# Tuning a minibinder against holo-[acyl-carrier-protein] synthase

A phenylalanine flanked by arginines marks this site on the target, holo-[acyl-carrier-protein] synthase from Bacillota. The starting minibinder, 72 residues long, sets its first helix against that ring and pairs its strand with a target strand. All structures and binding effects here are computed predictions, and none has been measured experimentally.

Target sequence: MIEIDRIARALRRQKFIERIYTKREQELLRARTAQSWAARFAAKEAVMKALGCGLRQGVRFTDIEILNEESGRPVVILAGQAQKAAQLQRVAAVHISLSHNRSTAVAYALSVGEES

Starting binder: SRKRWVTVVPFEINLEPRKGKYSRLDFVFVAALVVQDRARGVPEEEIRREYELSPEEYREALELYAELERRQ

Modelled complex:
Amino acid sequence: MIEIDRIARALRRQKFIERIYTKREQELLRARTAQSWAARFAAKEAVMKALGCGLRQGVRFTDIEILNEESGRPVVILAGQAQKAAQLQRVAAVHISLSHNRSTAVAYALSVGEES
Amino acid sequence: SRKRWVTVVPFEINLEPRKGKYSRLDFVFVAALVVQDRARGVPEEEIRREYELSPEEYREALELYAELERRQ
Repeated sequence: MIEIDRIARALRRQKFIERIYTKREQELLRARTAQSWAARFAAKEAVMKALGCGLRQGVRFTDIEILNEESGRPVVILAGQAQKAAQLQRVAAVHISLSHNRSTAVAYALSVGEES
Repeated sequence: SRKRWVTVVPFEINLEPRKGKYSRLDFVFVAALVVQDRARGVPEEEIRREYELSPEEYREALELYAELERRQ
């Protein structure tokens, strides 16, 4: 009984993960805590807000890929509708920072742009 | 040279345990995916079936994501 429920929850979680995180992100976050996964989710949301776009404009979570540089510093890679939104607003750079504890995950997104 | 601007946006997620089918984080994922699917034109009935949501839970998911978007 309990094992069946755990398997069902794990299968549901995996389906969500595949919709929200790229394969590269899933590899990066493998064996990491729920807080680590949540912080990256929060970062995607923060980036959407910083770009003035969102799910209602057709942005997908996987259009905002958050990986690490060799230093361990997070880096943001935009694709699809997120990339288009950044181009339309003349965003030159997007940076993030991540933080979490047992009960909270927080991200900051900073977008830097130019006027035409 | 060209004029520049900077936008800084925080985003915070509460991870406190909750009762029910979905953990708090999982329900945040569900809420976001519900909004994503709806924006792609998926009918409510199909969305509720995919995520096993009652009509009330569907409305709760929409409200949760709207609240997350409003937070500063």

Each round mutates the baseline, meaning the best binder so far.

## Phenylalanine 11 to methionine, leucine 33 to glutamine

How do Met11 on the binder's strand and Gln33 on its first helix fare? They are expected to reduce affinity, so the baseline stands. Met11 keeps the ring's partners, while Gln33 hydrogen-bonds to target Arg19 but leaves target Phe16 and Ile20. The polar bond may not repay the lost hydrophobic packing.

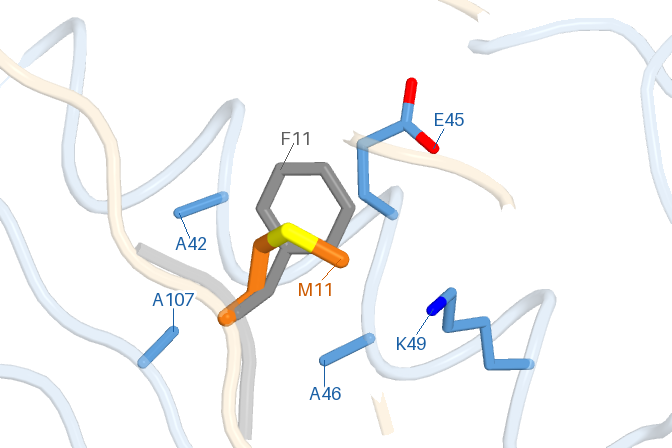
Phenylalanine 11 to methionine near target Ala42, Glu45 and Ala46, with the old side chain gray, the new one orange and target residues blue. These views use one predicted model apiece and draw its polar contacts as dashes; the text counts only contacts that most of the models share.

## Leucine 15 to tyrosine, aspartate 26 to tyrosine

What comes of tyrosines at loop position 15 and helix position 26? The variant is predicted to bind worse and is dropped. Tyr15 reaches more of the target, but Tyr26 trades a salt bridge with target Arg13 for contact with target Ala10 and Phe16. Wider contact need not mean a better fit.

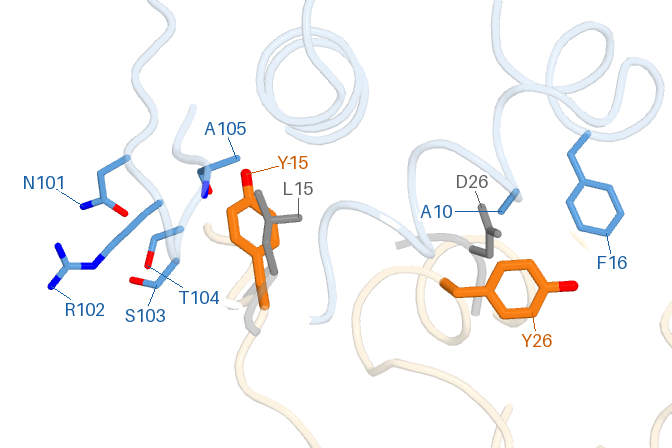
Leucine 15 and aspartate 26 to tyrosine, with target Ala10, Phe16 and Ser103.

## Valine 8 to isoleucine, leucine 33 to phenylalanine

What if the strand takes Ile8 and the first helix Phe33? This pair is expected to enhance affinity and becomes the baseline. Ile8 still touches target Leu110, and Phe33 keeps target Phe16, Arg19 and Ile20, while binder Gln36 gains a hydrogen bond to that arginine. Larger nonpolar groups plausibly fill the same spaces more fully.

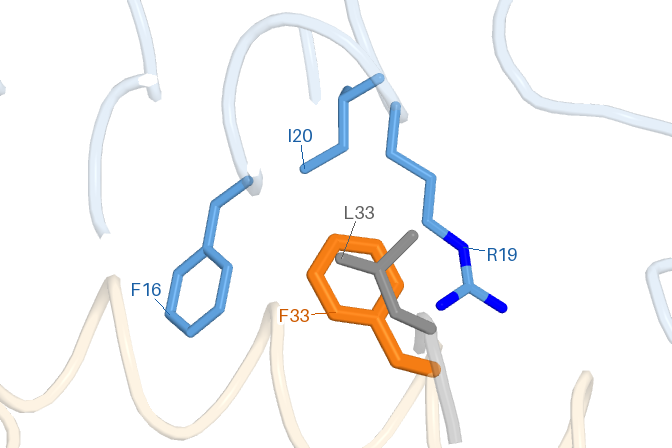
Leucine 33 to phenylalanine, with target Phe16, Arg19 and Ile20.

## Valine 30 to tryptophan, leucine 68 to tryptophan

How does the complex respond to tryptophans at helix positions 30 and 68? They are predicted to destabilize it greatly and are discarded. Trp30 stays against target Phe16, and Trp68 meets target Phe41, giving up a backbone hydrogen bond to target Lys49. The rings may be too bulky for the helices to sit as before.

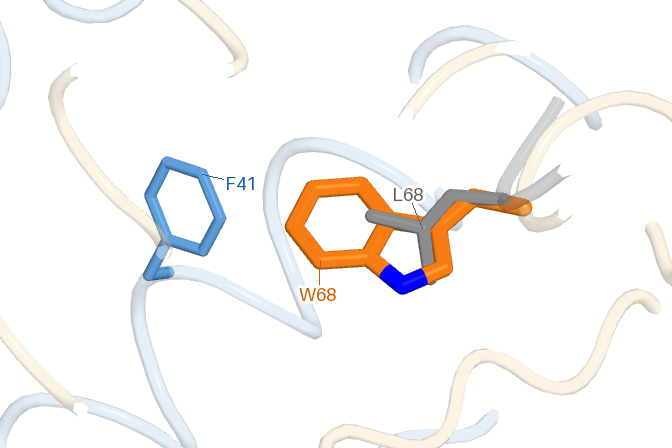
Leucine 68 to tryptophan, with target Phe41.

## Phenylalanine 11 to lysine, tyrosine 65 to leucine

What follows from Lys11 on the strand and Leu65 on the third helix? Predicted affinity falls sharply, and neither is kept. Lys11 brings positive charge near target Lys49, probably repelling it. Leu65 loses tyrosine's hydrogen bond to target Glu45 and its contact with target Leu55, so either mutation could be responsible.

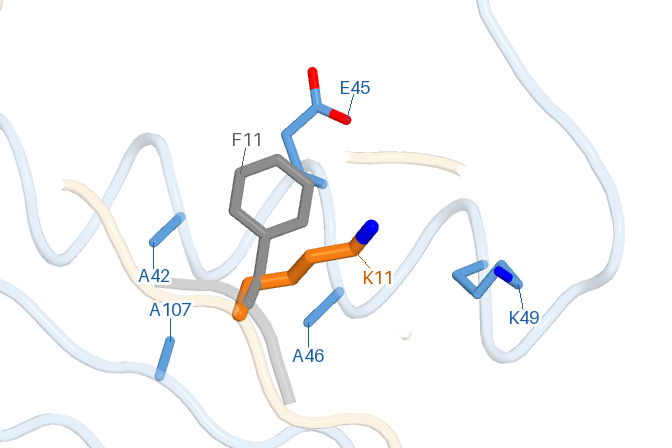
Phenylalanine 11 to lysine, with target Glu45, Ala46 and Lys49.

## Aspartate 37 to glutamate, arginine 40 to tyrosine

Do Glu37 and Tyr40 suit the first helix? The design is predicted to bind worse, leaving the baseline in place. Glu37 preserves the salt bridge to target Arg19. Tyr40 rests on target Gly58 and removes a positive charge near target Arg19 and Arg60. These local changes do not explain the loss, though a distant salt bridge between binder Arg4 and target Glu114 disappears.

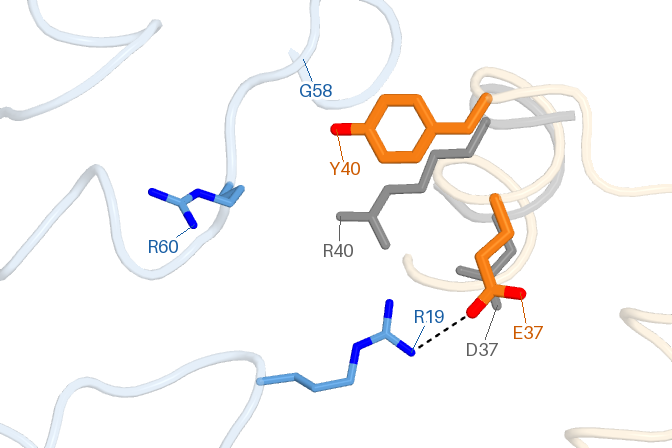
Arginine 40 to tyrosine and aspartate 37 to glutamate, with target Arg19, Gly58 and Arg60.

## Lysine 3 to serine, valine 35 to tyrosine

What happens with Ser3 in the opening loop and Tyr35 on the first helix? Predicted binding is about the same, so the baseline stays. Ser3 keeps the backbone hydrogen bond to target Glu115, which needs no particular side chain. Tyr35 adds contact with target Leu55, perhaps offset by binder Glu69 losing its salt bridge to target Arg56.

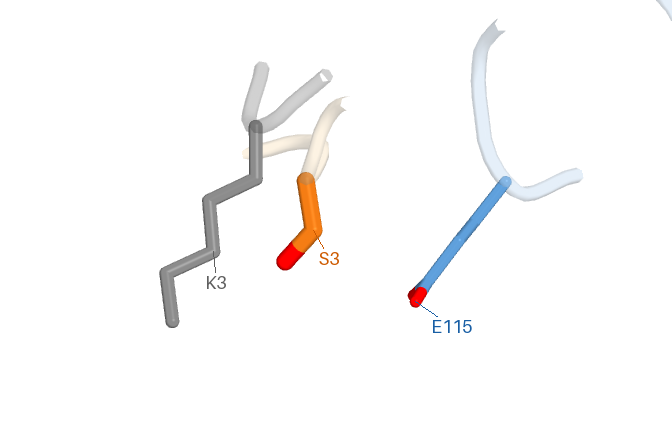
Lysine 3 to serine, with target Glu115.

## Alanine 32 to leucine, tyrosine 65 to leucine

How do leucines serve at helix positions 32 and 65? They are expected to reduce affinity severely and are rejected. The variant cannot be placed reliably, so its contacts are unknown. In the baseline, Ala32 lies against target Phe61, where leucine may lack room, and Tyr65 makes a hydrogen bond to target Glu45 that leucine's side chain cannot.

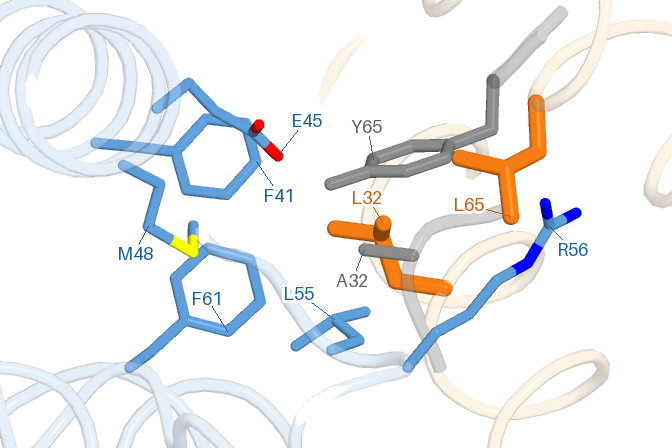
Alanine 32 and tyrosine 65 to leucine, with target Phe41, Glu45, Leu55 and Phe61.

## Valine 9 to alanine, proline 10 to methionine

What do Ala9 and Met10 do in the middle of the strand? Together they are predicted to stabilize the complex, and both join the baseline. Ala9 retains valine's contacts with target Lys49, Ala50 and Ala109. Met10 stays on target Tyr108 and adds a backbone hydrogen bond to target Lys49.

Nearby, binder Thr7, Ile8 and Ile13 gain packing, although binder Phe11 loses touch with target Lys49. Proline constrains a backbone, so replacing it may let the strand settle, but the smaller neighbor could also contribute.

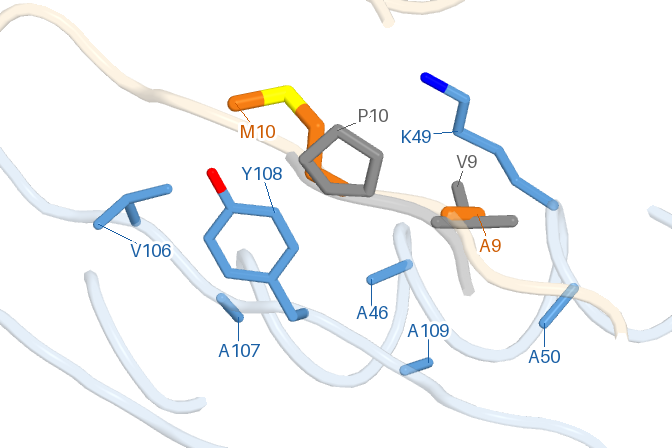
Valine 9 to alanine and proline 10 to methionine, with target Lys49, Ala50 and Tyr108.

## Glutamate 12 to leucine, tyrosine 51 to phenylalanine

Where do Leu12 on the strand and Phe51 on the second helix lead? Expected affinity hardly moves, and neither is adopted. Leu12 touches target Thr104 and Val106, as glutamate does. Phe51 stays on target Phe16 without the hydrogen bond to target Arg19, suggesting that the hydroxyl is dispensable.

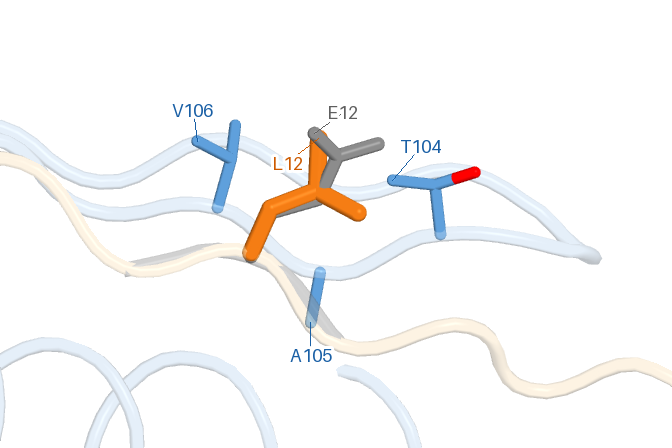
Glutamate 12 to leucine, with target Thr104 and Val106.

## Isoleucine 13 to lysine, aspartate 26 to serine

What if the strand carries Lys13 and the first helix Ser26? This variant is predicted to bind far worse and is set aside. Its placement is too uncertain to assign contacts. Lysine would presumably bury a charge where Ile13 meets target Ala38, Phe41 and Ala42, and serine cannot reproduce the salt bridge to target Arg13.

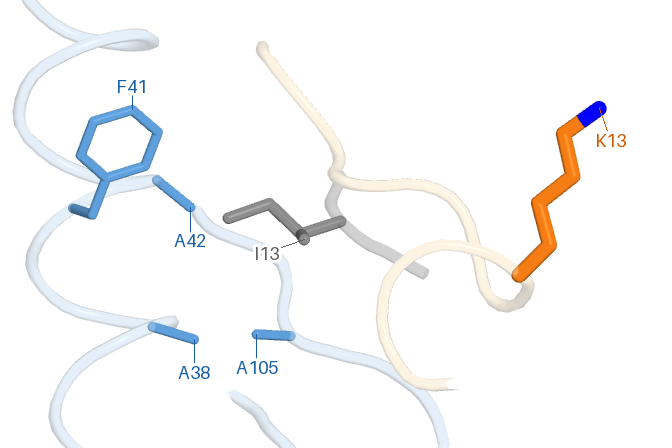
Isoleucine 13 to lysine, laid onto the earlier design's pose, with target Ala38, Phe41 and Ala42.

## Valine 28 to serine, alanine 32 to serine

How does the first helix fare with serines at 28 and 32? Predicted stability is essentially unchanged, and the baseline holds. Ser28 only grazes target Phe41, which valine rests against. Ser32 remains on target Phe61 and adds a hydrogen bond to target Glu45, possibly balancing that loss.

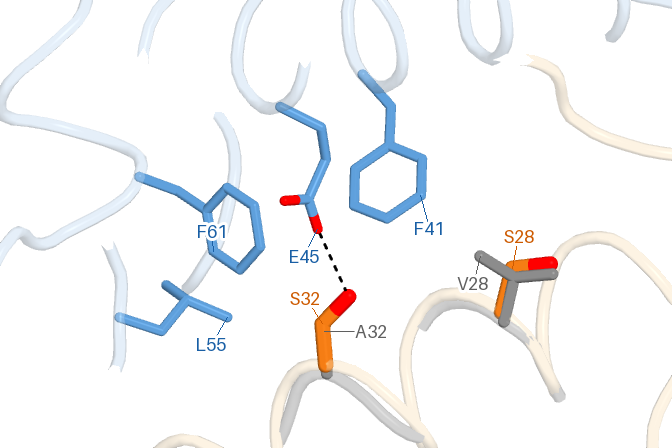
Alanine 32 and valine 28 to serine, with target Phe41, Glu45 and Phe61.

## Lysine 3 to asparagine, glutamine 36 to glutamate

What is the effect of Asn3 in the loop and Glu36 on the first helix? The design is predicted to bind about as well and is not carried forward. Asn3 keeps the backbone bond to target Glu115. Glu36 turns a hydrogen bond with target Arg19 into a salt bridge, whose benefit may be spent in stripping water from the charges.

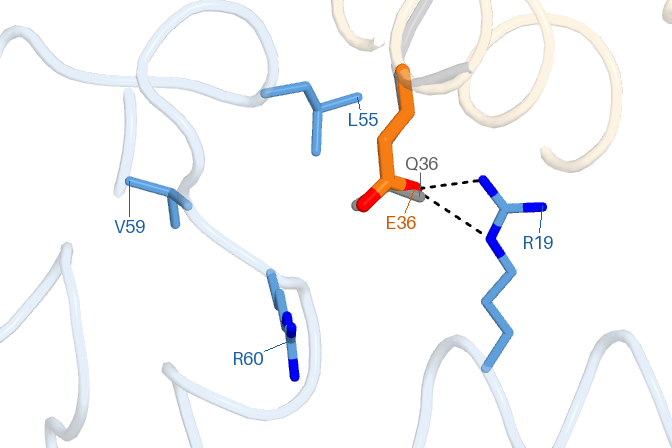
Glutamine 36 to glutamate, with target Arg19 and Leu55.

## Valine 6 to tyrosine, glutamate 69 to tyrosine

Do tyrosines suit strand position 6 and helix position 69? They are expected to reduce affinity and are left behind. Tyr6 extends from target Leu110 to Val112, while binder Ile8 loses that leucine. Tyr69 hydrogen-bonds to the backbone of target Cys53 but forfeits the salt bridge to target Arg56. That bridge vanishes in an earlier neutral round too, so it may not be the whole explanation.

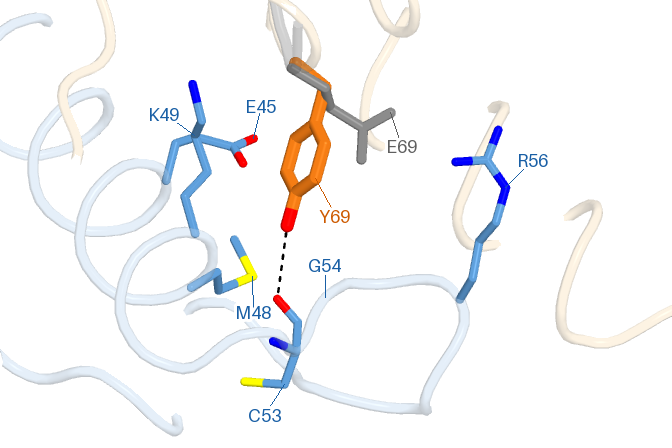
Glutamate 69 to tyrosine, with target Lys49, Cys53 and Arg56.

## Isoleucine 8 to valine, methionine 10 to lysine

What results when the strand has Val8 and Lys10? Modelled affinity stays level, and the baseline is retained. Val8 keeps target Leu110 but loses target Tyr108. Lys10 lies along target Val106 and Tyr108 and preserves the backbone bond to target Lys49, so its long hydrocarbon stem apparently substitutes for methionine.

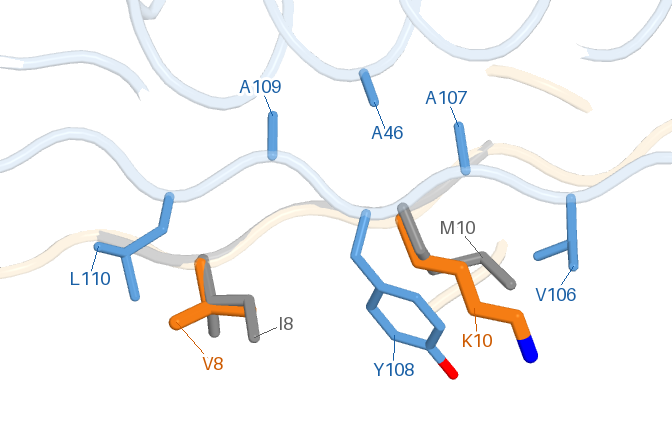
Methionine 10 to lysine and isoleucine 8 to valine, with target Val106, Tyr108 and Leu110.

## Alanine 9 to valine, tyrosine 51 to asparagine

How do Val9 on the strand and Asn51 on the second helix compare with the baseline? They are predicted to destabilize the complex and are not kept. Val9 adds contact with target Ala46, but binder Met10 loses its backbone bond to target Lys49. Asn51 scarcely reaches target Phe16 and makes no bond to target Arg19. Strand crowding and the missing ring are both plausible causes.

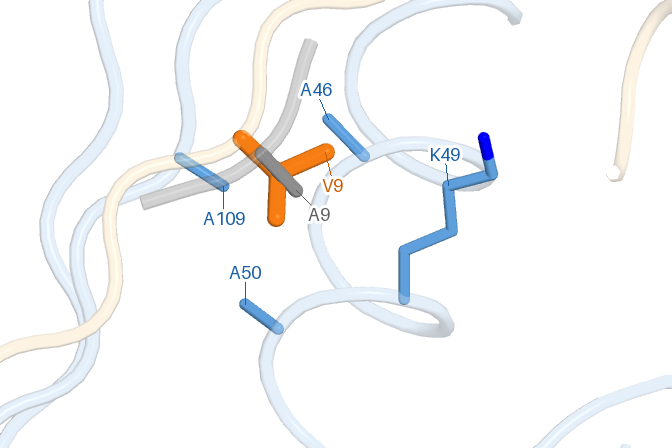
Alanine 9 to valine, with target Ala46, Lys49 and Ala50.

## Threonine 7 to serine, leucine 68 to valine

What comes of Ser7 on the strand and Val68 on the third helix? Much worse binding is predicted, so the baseline remains. Ser7 still pairs with target Ser111 but swaps packing against target Ala50 for a hydrogen bond to its backbone. Val68 gains a backbone bond to target Lys49. Binder Ile8, Val35 and Tyr65 each lose some packing, hinting at a wider shift, though the contacts do not fully explain so large a drop.

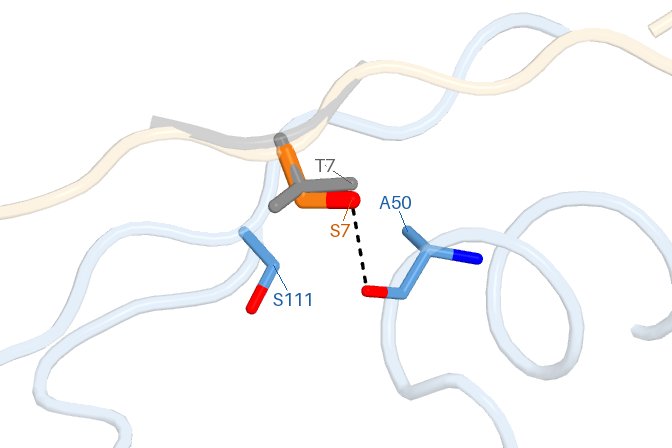
Threonine 7 to serine, with target Ala50 and Ser111.

## The resulting design and what the target wants

The best design overall is: SRKRWVTIAMFEINLEPRKGKYSRLDFVFVAAFVVQDRARGVPEEEIRREYELSPEEYREALELYAELERRQ

It combines valine 8 to isoleucine, valine 9 to alanine, proline 10 to methionine and leucine 33 to phenylalanine. It is predicted to bind far better than the start, with a confidently modelled interface.

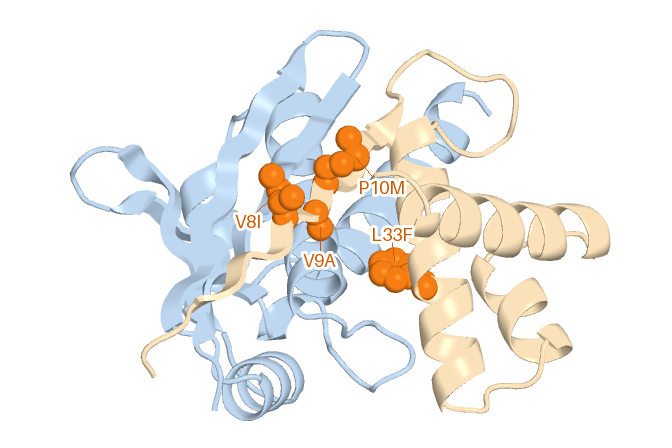
The whole final complex, with the target pale blue, the binder pale orange and side chains that differ from the start as orange spheres.

The predictions favor a binder strand whose backbone pairs with the target from Ser103 to Glu115. Along that binder strand they favor Thr7, a branched nonpolar residue at 8, small Ala9 beside a long side chain replacing proline at 10, and hydrophobic Phe11 and Ile13 facing the target helix around Ala42.

On the binder's helices, they favor aromatic rings at 33 and 51 against target Phe16, Asp26 opposite target Arg13, a small residue at 32, Tyr65 reaching target Glu45, and leucine at 68. Binder positions 3, 12, 28, 35 and 36 appear more tolerant.

Because the mutations come in pairs, these individual preferences are inferences. Taken together, the predictions argue against lysine at binder positions 11 and 13, tryptophans at 30 and 68, and trading snug nonpolar packing around target Phe16 for polar side chains.